Client: The target is a DUF982 domain-containing protein from Mesorhizobium, or possibly one domain of it. The site is a mostly helical surface with adjoining loops, and the binder is an 81-residue minibinder.

Target sequence: MENNRFETPVTVKSATAGPNQLLRSAREASDYLLNSWPGKRSPKHREALQACHDALAGDKPAMNARRAFIAAAREVNVFVSDKAPA

Starting binder: SALERAIRKLWRELSDEAIRVIRSYGADPEPDENATLKLSEENGRLRVTVTIYRGKKGEEPEILEELVLRSQRTIEEVLNQ

Structure prediction before any mutation:
């Protein structure tokens, strides 16, 4: 089974009042794209969602999903960090 | 049968995911937006294509979103569990 976990988590803004969220896998990134997304669904959102599901299916590396997700998150200003928390 | 149960299990998993995608659009749909699911099989794996489109049936639709979901396991792998 191909691992859908990210080697390093991605930190994004919470959809609710509260601390930032750490997303540790393609599954968690997909859930955020579907349930917590604040803006219009752009081509980058679509690409990120597909990359997450490709990773979940084992067809592509989780790194592809992570990279696509970060690009989408930057576009709608929810990206915080691509580094492990301290 | 075991085969029917295996196919139904994989279909349920993919359809549950597809419905989550469709519902995420359903929170803010435009009046002429529609969704379809297309089920197919590829190399022993189930595949569902989710399409969100604008337009009337029978006219050339404008594709707004297309997502392909594939089962991680083959039907045979589920049979062997």
């Amino acid at each position: 089974m191909e691992n859908n976990r990210f080697e390093t988590p991605v930190t994004v803004k919470s959809a609710t009042a509260g601390p930032n969220q750490l997303l540790r896998s393609a599954r968690e990134a997909s859930d955020y794209l579907l349930n917590s997304w604040p803006g219009k669904r752009s081509p980058k959102h679509r690409e990120a969602l597909q990359a997450c599901h490709d990773a979940l299916a084992g067809d592509k590396p989780a790194m592809n999903a992570r990279r696509a997700f970060i690009a989408a998150a930057r576009e709608v200003n929810v990206f915080v960090s691509d580094k492990a928390p301290a | 049968s075991a085969l029917e149960r295996a196919i139904r299990k994989l279909w349920r998993e993919l359809s549950d995911e597809a419905i989550r995608v469709i519902r995420s659009y359903g929170a803010d749909p435009e009046p002429d937006e529609n969704a379809t699911l297309k089920l197919s099989e590829e190399n022993g794996r189930l595949r569902v294509t989710v399409t969100i489109y604008r337009g009337k049936k029978g006219e050339e639709p404008e594709i707004l979103e297309e997502l392909v979901l594939r089962s991680q396991r083959t039907i045979e792998e589920v049979l062997n569990q």

How do they meet?

Consultant: The binder's first helix lies against target Arg27, Leu34, Arg41 and His53, while its second and third strands follow the target from Arg46 to Asp59. All structures and binding changes here are computational predictions, not observations.

Client: Round one changes binder Glu17 to Pro, Arg45 to Lys, Arg70 to Leu and Gln72 to Lys. On the target, the glutamate meets Arg27 and His53, Arg45 meets Ala57 and Asp59, Arg70 pairs with Asp54 and Asp59, and Gln72 rests on Ala57. What happens?

Consultant: Predicted affinity decreases sharply, so the start remains the incumbent, our best design so far. No reliable pose emerges. Proline may disrupt the helix, but the four edits cannot be separated.

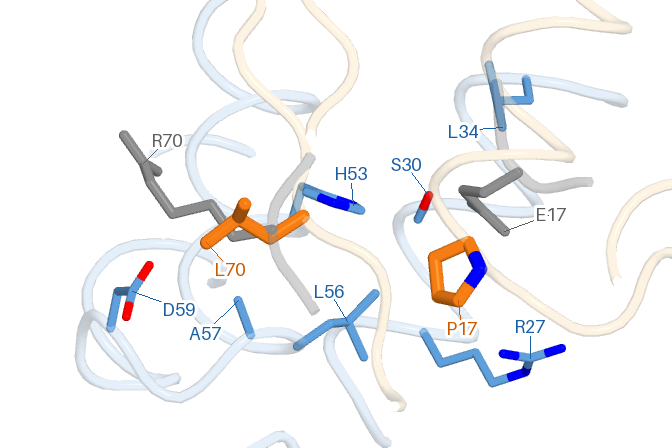
Glu17 to Pro and Arg70 to Leu near target Arg27, His53 and Asp59, with old side chains gray, new ones orange and target residues blue. These views use one predicted model apiece and draw its polar contacts as dashes; only those that persist from model to model count as bonds in the text.

Client: What about Leu67 to Ala? This third-strand leucine sits against target Leu49 and Gln50.

Consultant: The variant is predicted to bind far worse. Its placement becomes uncertain, probably because a methyl group cannot fill leucine's space.

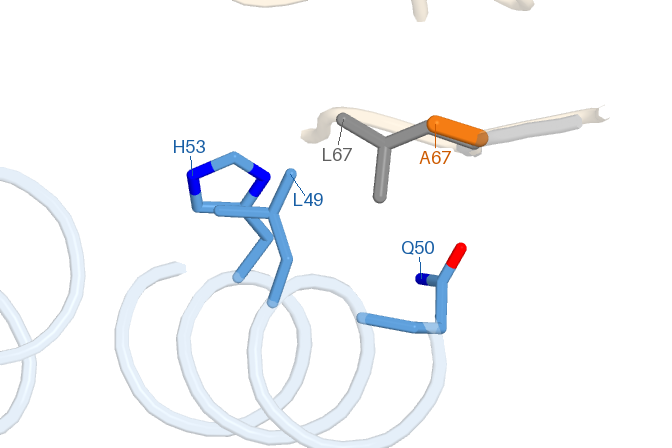
Leu67 to Ala beside target Leu49, Gln50 and His53.

Client: Next come Glu17 to Phe, Val21 to Ile, Leu69 to Phe and Arg70 to Glu. Both charged residues make salt bridges; the valine touches target Leu34, and the leucine target His53.

Consultant: The predicted effect is negative. The binder shifts, with its Phe17 against target Ser30, Leu34, Leu49 and His53, and positions 17, 45 and 70 lose their salt bridges. The added packing apparently fails to compensate.

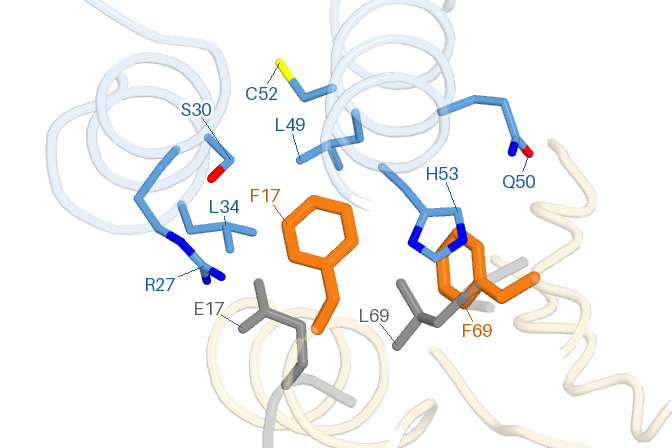
Glu17 to Phe and Leu69 to Phe near target Leu34, Leu49 and His53.

Client: And Arg45 to Leu? From the second strand, this arginine pairs with target Asp59 and hydrogen-bonds to the Ala57 backbone.

Consultant: That is computed to be highly unfavorable. No dependable pose remains, plausibly because leucine can make neither polar contact.

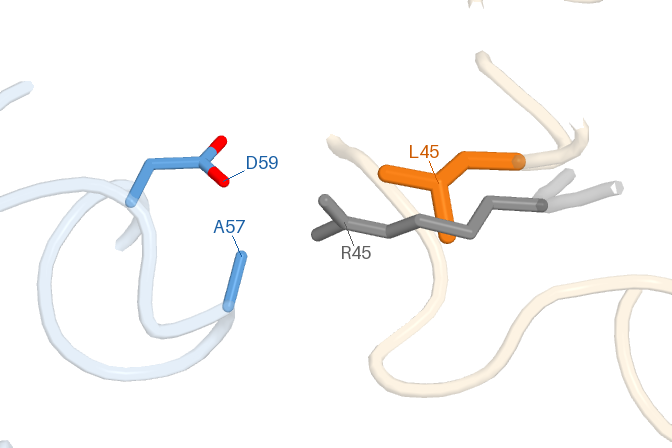
Arg45 to Leu beside target Ala57 and Asp59.

Client: Round five changes Glu17 to Asp, where the binder's helix meets target Arg27 and His53.

Consultant: Predicted affinity increases, and this becomes the incumbent. Aspartate keeps both contacts, while target Arg46 moves its hydrogen bond from the backbone of binder Glu66 to that of Ile63. The shorter acid may hold the salt bridge with less flexibility.

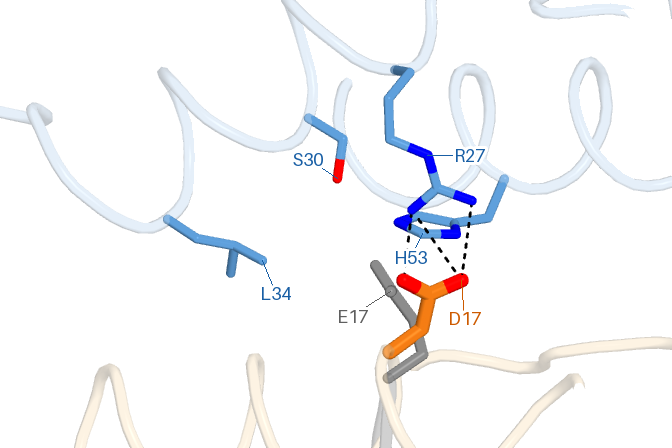
Glu17 to Asp near target Arg27 and His53.

Client: On that design, what of Arg70 to Glu? The arginine now pairs with target Asp54.

Consultant: By the model, it is less likely to bind. The salt bridge disappears, and the new acid sits near target Asp59, which probably repels it.

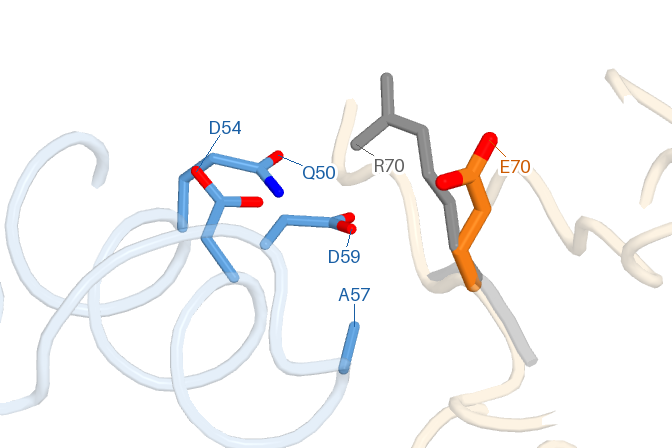
Arg70 to Glu near target Asp54 and Asp59.

Client: How about Tyr25 to Asp? This first-helix ring lies against target Arg41.

Consultant: Predicted affinity decreases greatly. The model cannot place the binder reliably, suggesting that the ring's broad surface matters more here than an opposite charge.

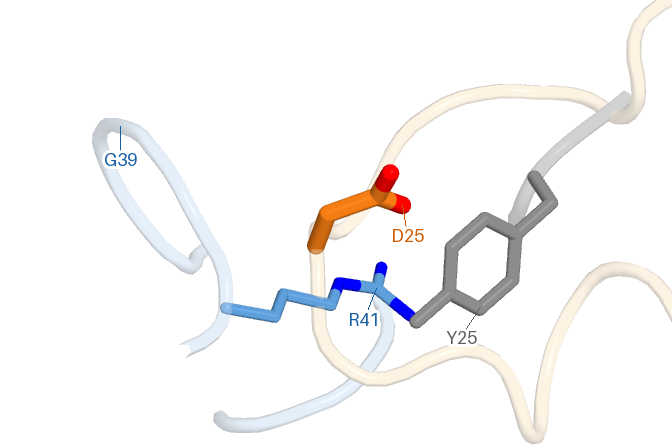
Tyr25 to Asp, laid onto the earlier pose, near target Gly39 and Arg41.

Client: Round eight combines Arg45 to Tyr, Leu64 to Met and Glu66 to Ala. The arginine holds target Ala57 and Asp59; the others graze target Arg46, the glutamate also Gln50.

Consultant: The predicted effect is strongly negative. No convincing complex results. Losing the charge at 45 would fit round four, though the other edits may contribute.

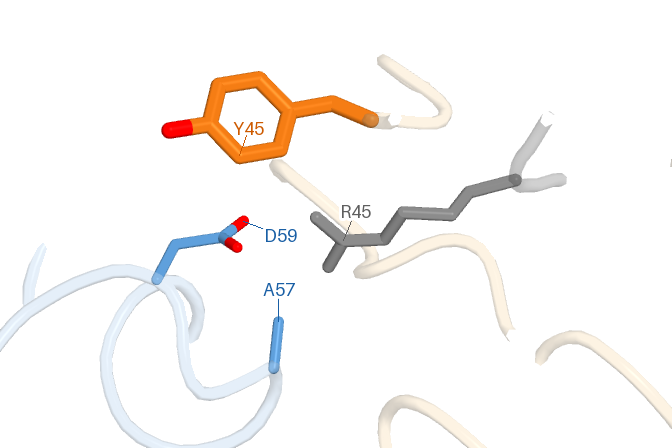
Arg45 to Tyr, laid onto the earlier pose, beside target Ala57 and Asp59.

Client: What does Leu67 to Arg do? The incumbent's leucine nestles among target Leu49, Gln50 and His53.

Consultant: The design is predicted to bind much worse. Its pose is unresolved; a long, charged side chain probably fits this snug spot poorly.

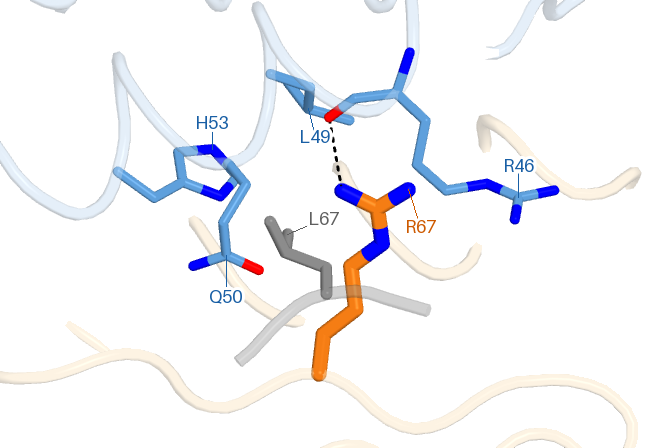
Leu67 to Arg among target Arg46, Leu49, Gln50 and His53.

Client: And Asp17 to Lys, replacing the partner of target Arg27 and His53?

Consultant: It is far less likely to bind, by the model. Lysine finds no lasting contact, as might be expected of a positive charge facing arginine.

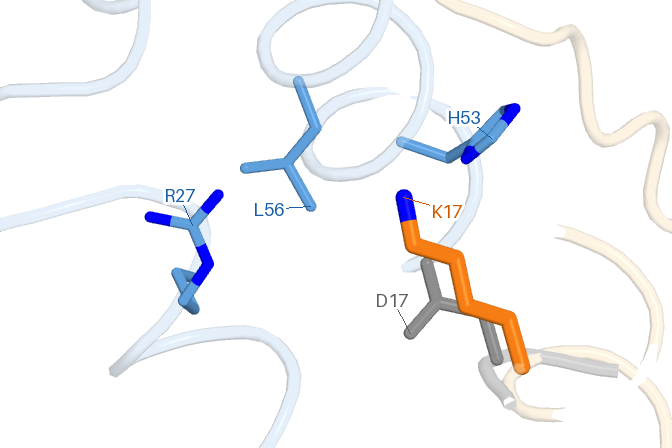
Asp17 to Lys near target Arg27, His53 and Leu56.

Client: What about Asp17 to Tyr, starting from those same contacts?

Consultant: That is computed to be unfavorable. Tyrosine hydrogen-bonds to target Ser30 and lies against Leu34 and His53, and salt bridges appear elsewhere. These gains seem not to replace the pairing with target Arg27.

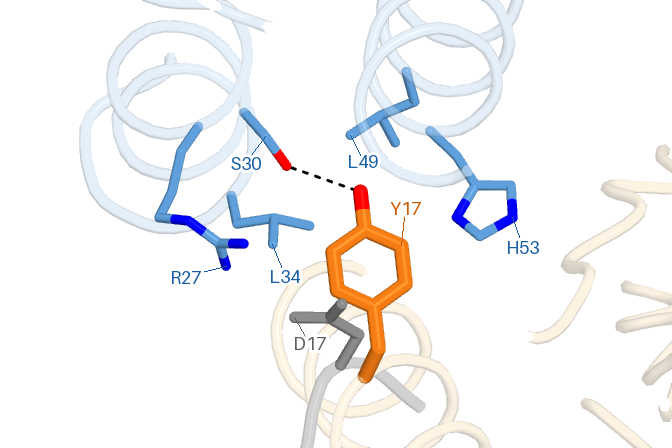
Asp17 to Tyr near target Arg27, Ser30, Leu34 and His53.

Client: Round twelve is Ser24 to Asn. This helix serine touches target Leu34 and hydrogen-bonds to Arg41.

Consultant: Predicted affinity decreases. Asparagine keeps the packing but loses the hydrogen bond, perhaps because its larger amide has the wrong reach.

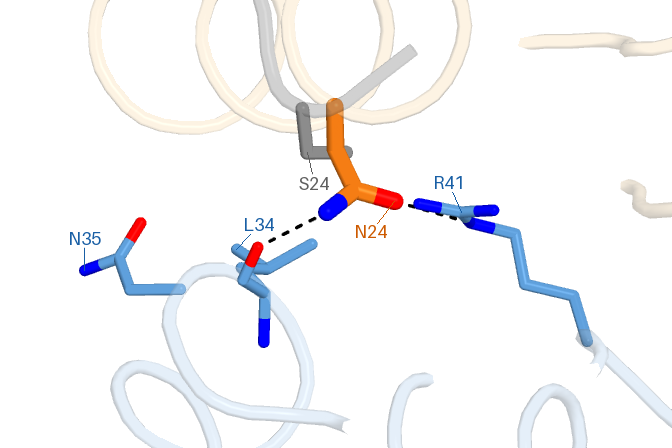
Ser24 to Asn beside target Leu34, Asn35 and Arg41.

Client: Now Tyr25 to Trp, Glu66 to His and Gln72 to Lys. The tyrosine lies on target Arg41, the glutamate skims target Arg46 and Gln50, and the loop glutamine brushes target Met1 and Ala57.

Consultant: The predicted effect is positive, and all three carry forward. Tryptophan still meets target Arg41, while the other two make only glancing contact. The larger ring may help, but its share is not isolated.

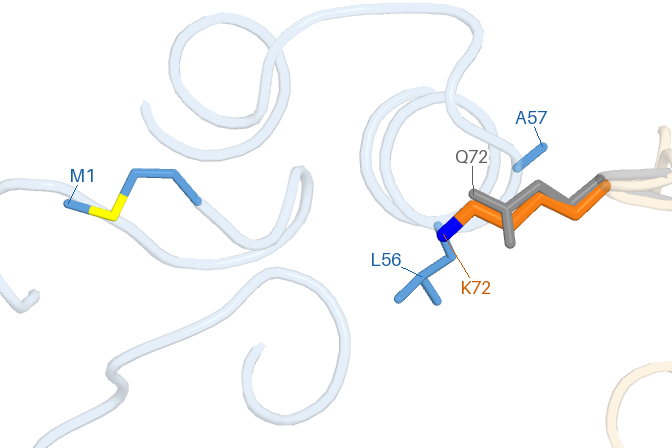
Gln72 to Lys near target Met1, Leu56 and Ala57.

Client: Next are Ala27 to Ile, Arg45 to Lys and Val68 to Tyr. The loop alanine has no regular target partner, the arginine pairs with target Asp59, and the valine's backbone bonds to target Gln50.

Consultant: Together they are computed to be very unfavorable. With no trustworthy pose, the contacts cannot say why.

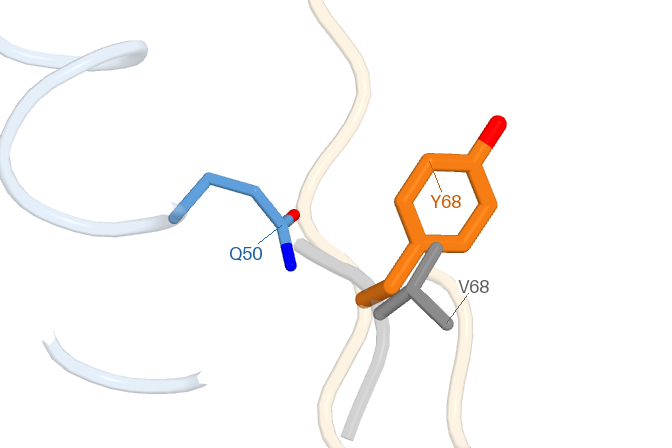
Val68 to Tyr beside target Gln50.

Client: What of Trp25 to Asp, where the ring rests on target Arg41?

Consultant: Predicted affinity decreases steeply. The pose is uncertain, as in round seven, again suggesting a need for aromatic bulk.

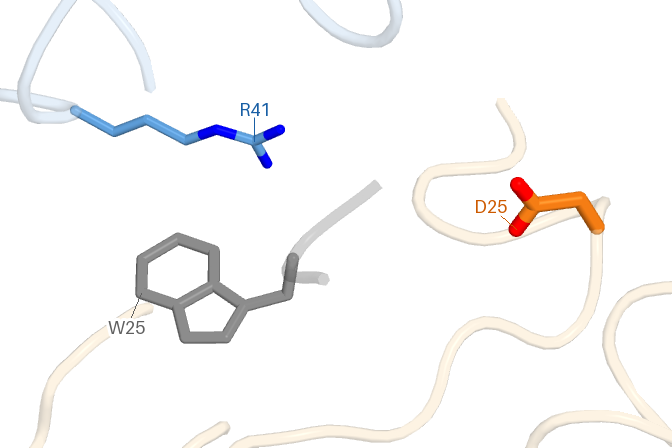
Trp25 to Asp, laid onto the earlier pose, beside target Arg41.

Client: Round sixteen makes Pro31 to Glu, Arg45 to Lys, His66 to Glu and Val68 to Tyr. The loop proline has no stable target contact, and the histidine grazes target Arg46 and Gln50. The arginine and valine still meet target Asp59 and Gln50, respectively.

Consultant: This is predicted to bind better and becomes the incumbent. Lysine reaches target Asp59 and the Ala57 backbone, while tyrosine keeps the backbone bond to target Gln50 and adds packing. Binder Glu33 and Glu65 gain salt bridges to target Arg41 and Arg46, though binder Ser24 loses its bonds to that Arg41. Two edits recur from round fourteen, so context evidently matters; the added acids may suit this arginine-rich surface.

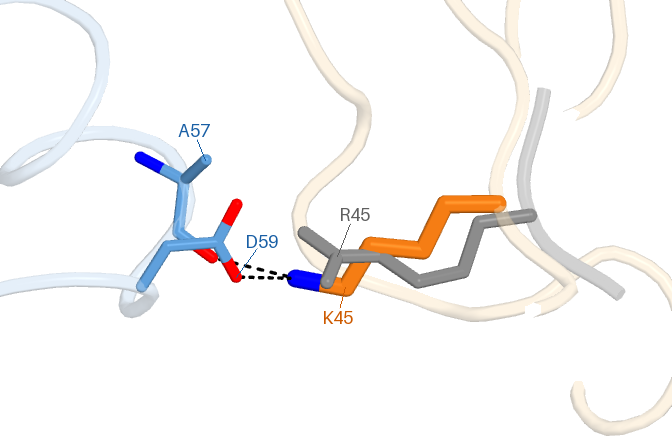
Arg45 to Lys beside target Ala57 and Asp59.

Client: And Ala27 to Ile alone, on this incumbent? The alanine has no persistent contact with the target.

Consultant: Predicted affinity increases, so the edit stays. Isoleucine has no lasting contact either, but binder Arg20 and Trp25 gain hydrogen bonds to target Asn35 and His45. It may act indirectly, adjusting the loop after the helix.

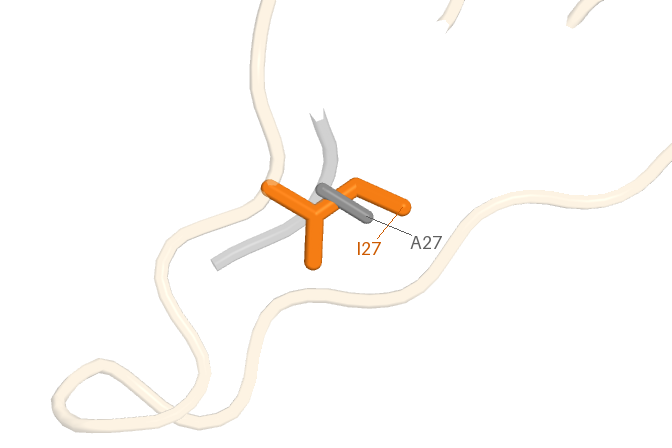
Ala27 to Ile, with no target residue close enough to draw.

Client: What about Asp17 to Leu, Arg20 to Glu and Lys72 to Glu? The aspartate meets target Arg27 and His53, the arginine engages target Asp31, Leu34 and Asn35, and the lysine touches target Ala57.

Consultant: By the model, binding is much less likely. Leucine keeps only target His53, and binder Glu20 just brushes Leu34. Binder Glu72 now pairs with target Arg27, but that apparently cannot offset the helix's lost salt bridges.

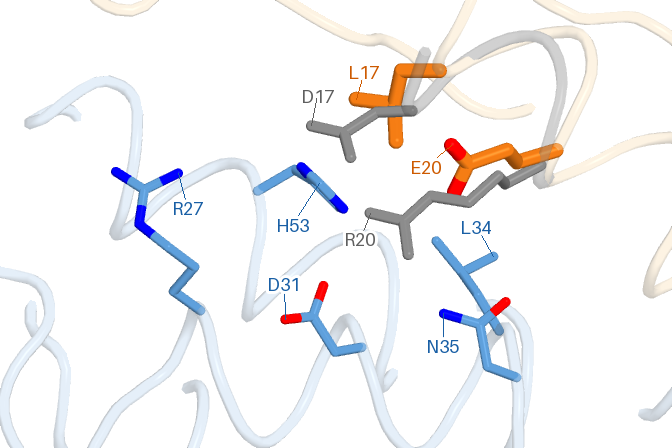
Arg20 to Glu and Asp17 to Leu near target Arg27, Asp31, Asn35 and His53.

Client: Round nineteen changes Leu64 to Arg, Glu65 to Lys and Glu66 to Tyr. In that order, these strand residues graze target Arg41, rest against it, and skim target Arg46.

Consultant: The predicted effect is strongly negative. No reliable pose survives, possibly because the strand becomes more positive beside two target arginines.

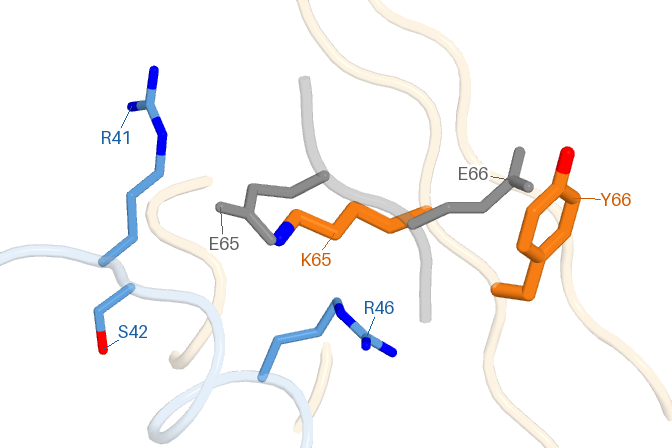
Glu65 to Lys and Glu66 to Tyr, laid onto the earlier pose, near target Arg41, Ser42 and Arg46.

Client: Which design is best overall?

Consultant: The one from round seventeen, predicted to bind far better than the start, with a confidently modelled interface. It carries Glu17 to Asp, Tyr25 to Trp, Ala27 to Ile, Pro31 to Glu, Arg45 to Lys, Val68 to Tyr and Gln72 to Lys.

Final binder: SALERAIRKLWRELSDDAIRVIRSWGIDPEEDENATLKLSEENGKLRVTVTIYRGKKGEEPEILEELYLRSKRTIEEVLNQ

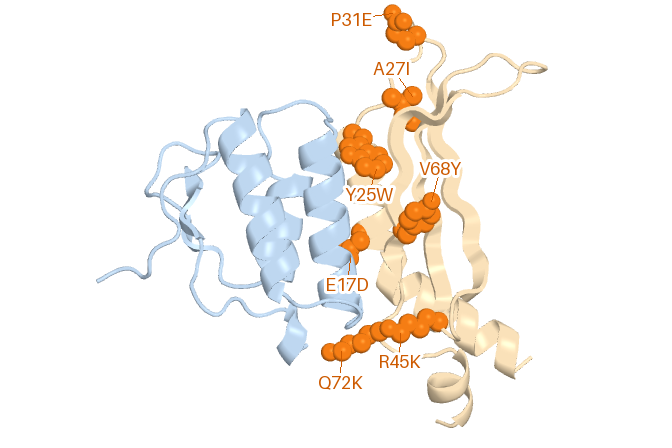
The final complex, target pale blue and binder pale orange, with side chains that differ from the start as orange spheres.

Client: So what does this target want from a binder?

Consultant: The predictions favor close packing flanked by matched charges. For packing, they favor an aromatic ring at binder position 25 against target Arg41, and leucine at 67 against target Leu49 and Gln50. Binder Val21 and Leu69 cover target Leu34 and His53, though neither is edited alone.

For charge, they favor aspartate at binder 17 facing target Arg27, a positive side chain at 45 facing target Asp59, and arginine at 70 facing target Asp54. Binder Arg20 also pairs with target Asp31, but its contribution is not isolated. Serine is preferred to asparagine at 24.

They disfavor aspartate at 25, alanine or arginine at 67, removing or reversing those matched charges, and possibly added positive charge at 64 to 66. Background matters too: binder Ile27, Lys45 and Tyr68 are computed to be very unfavorable together in one design, yet all belong to the best once Glu31 and Glu66 accompany them.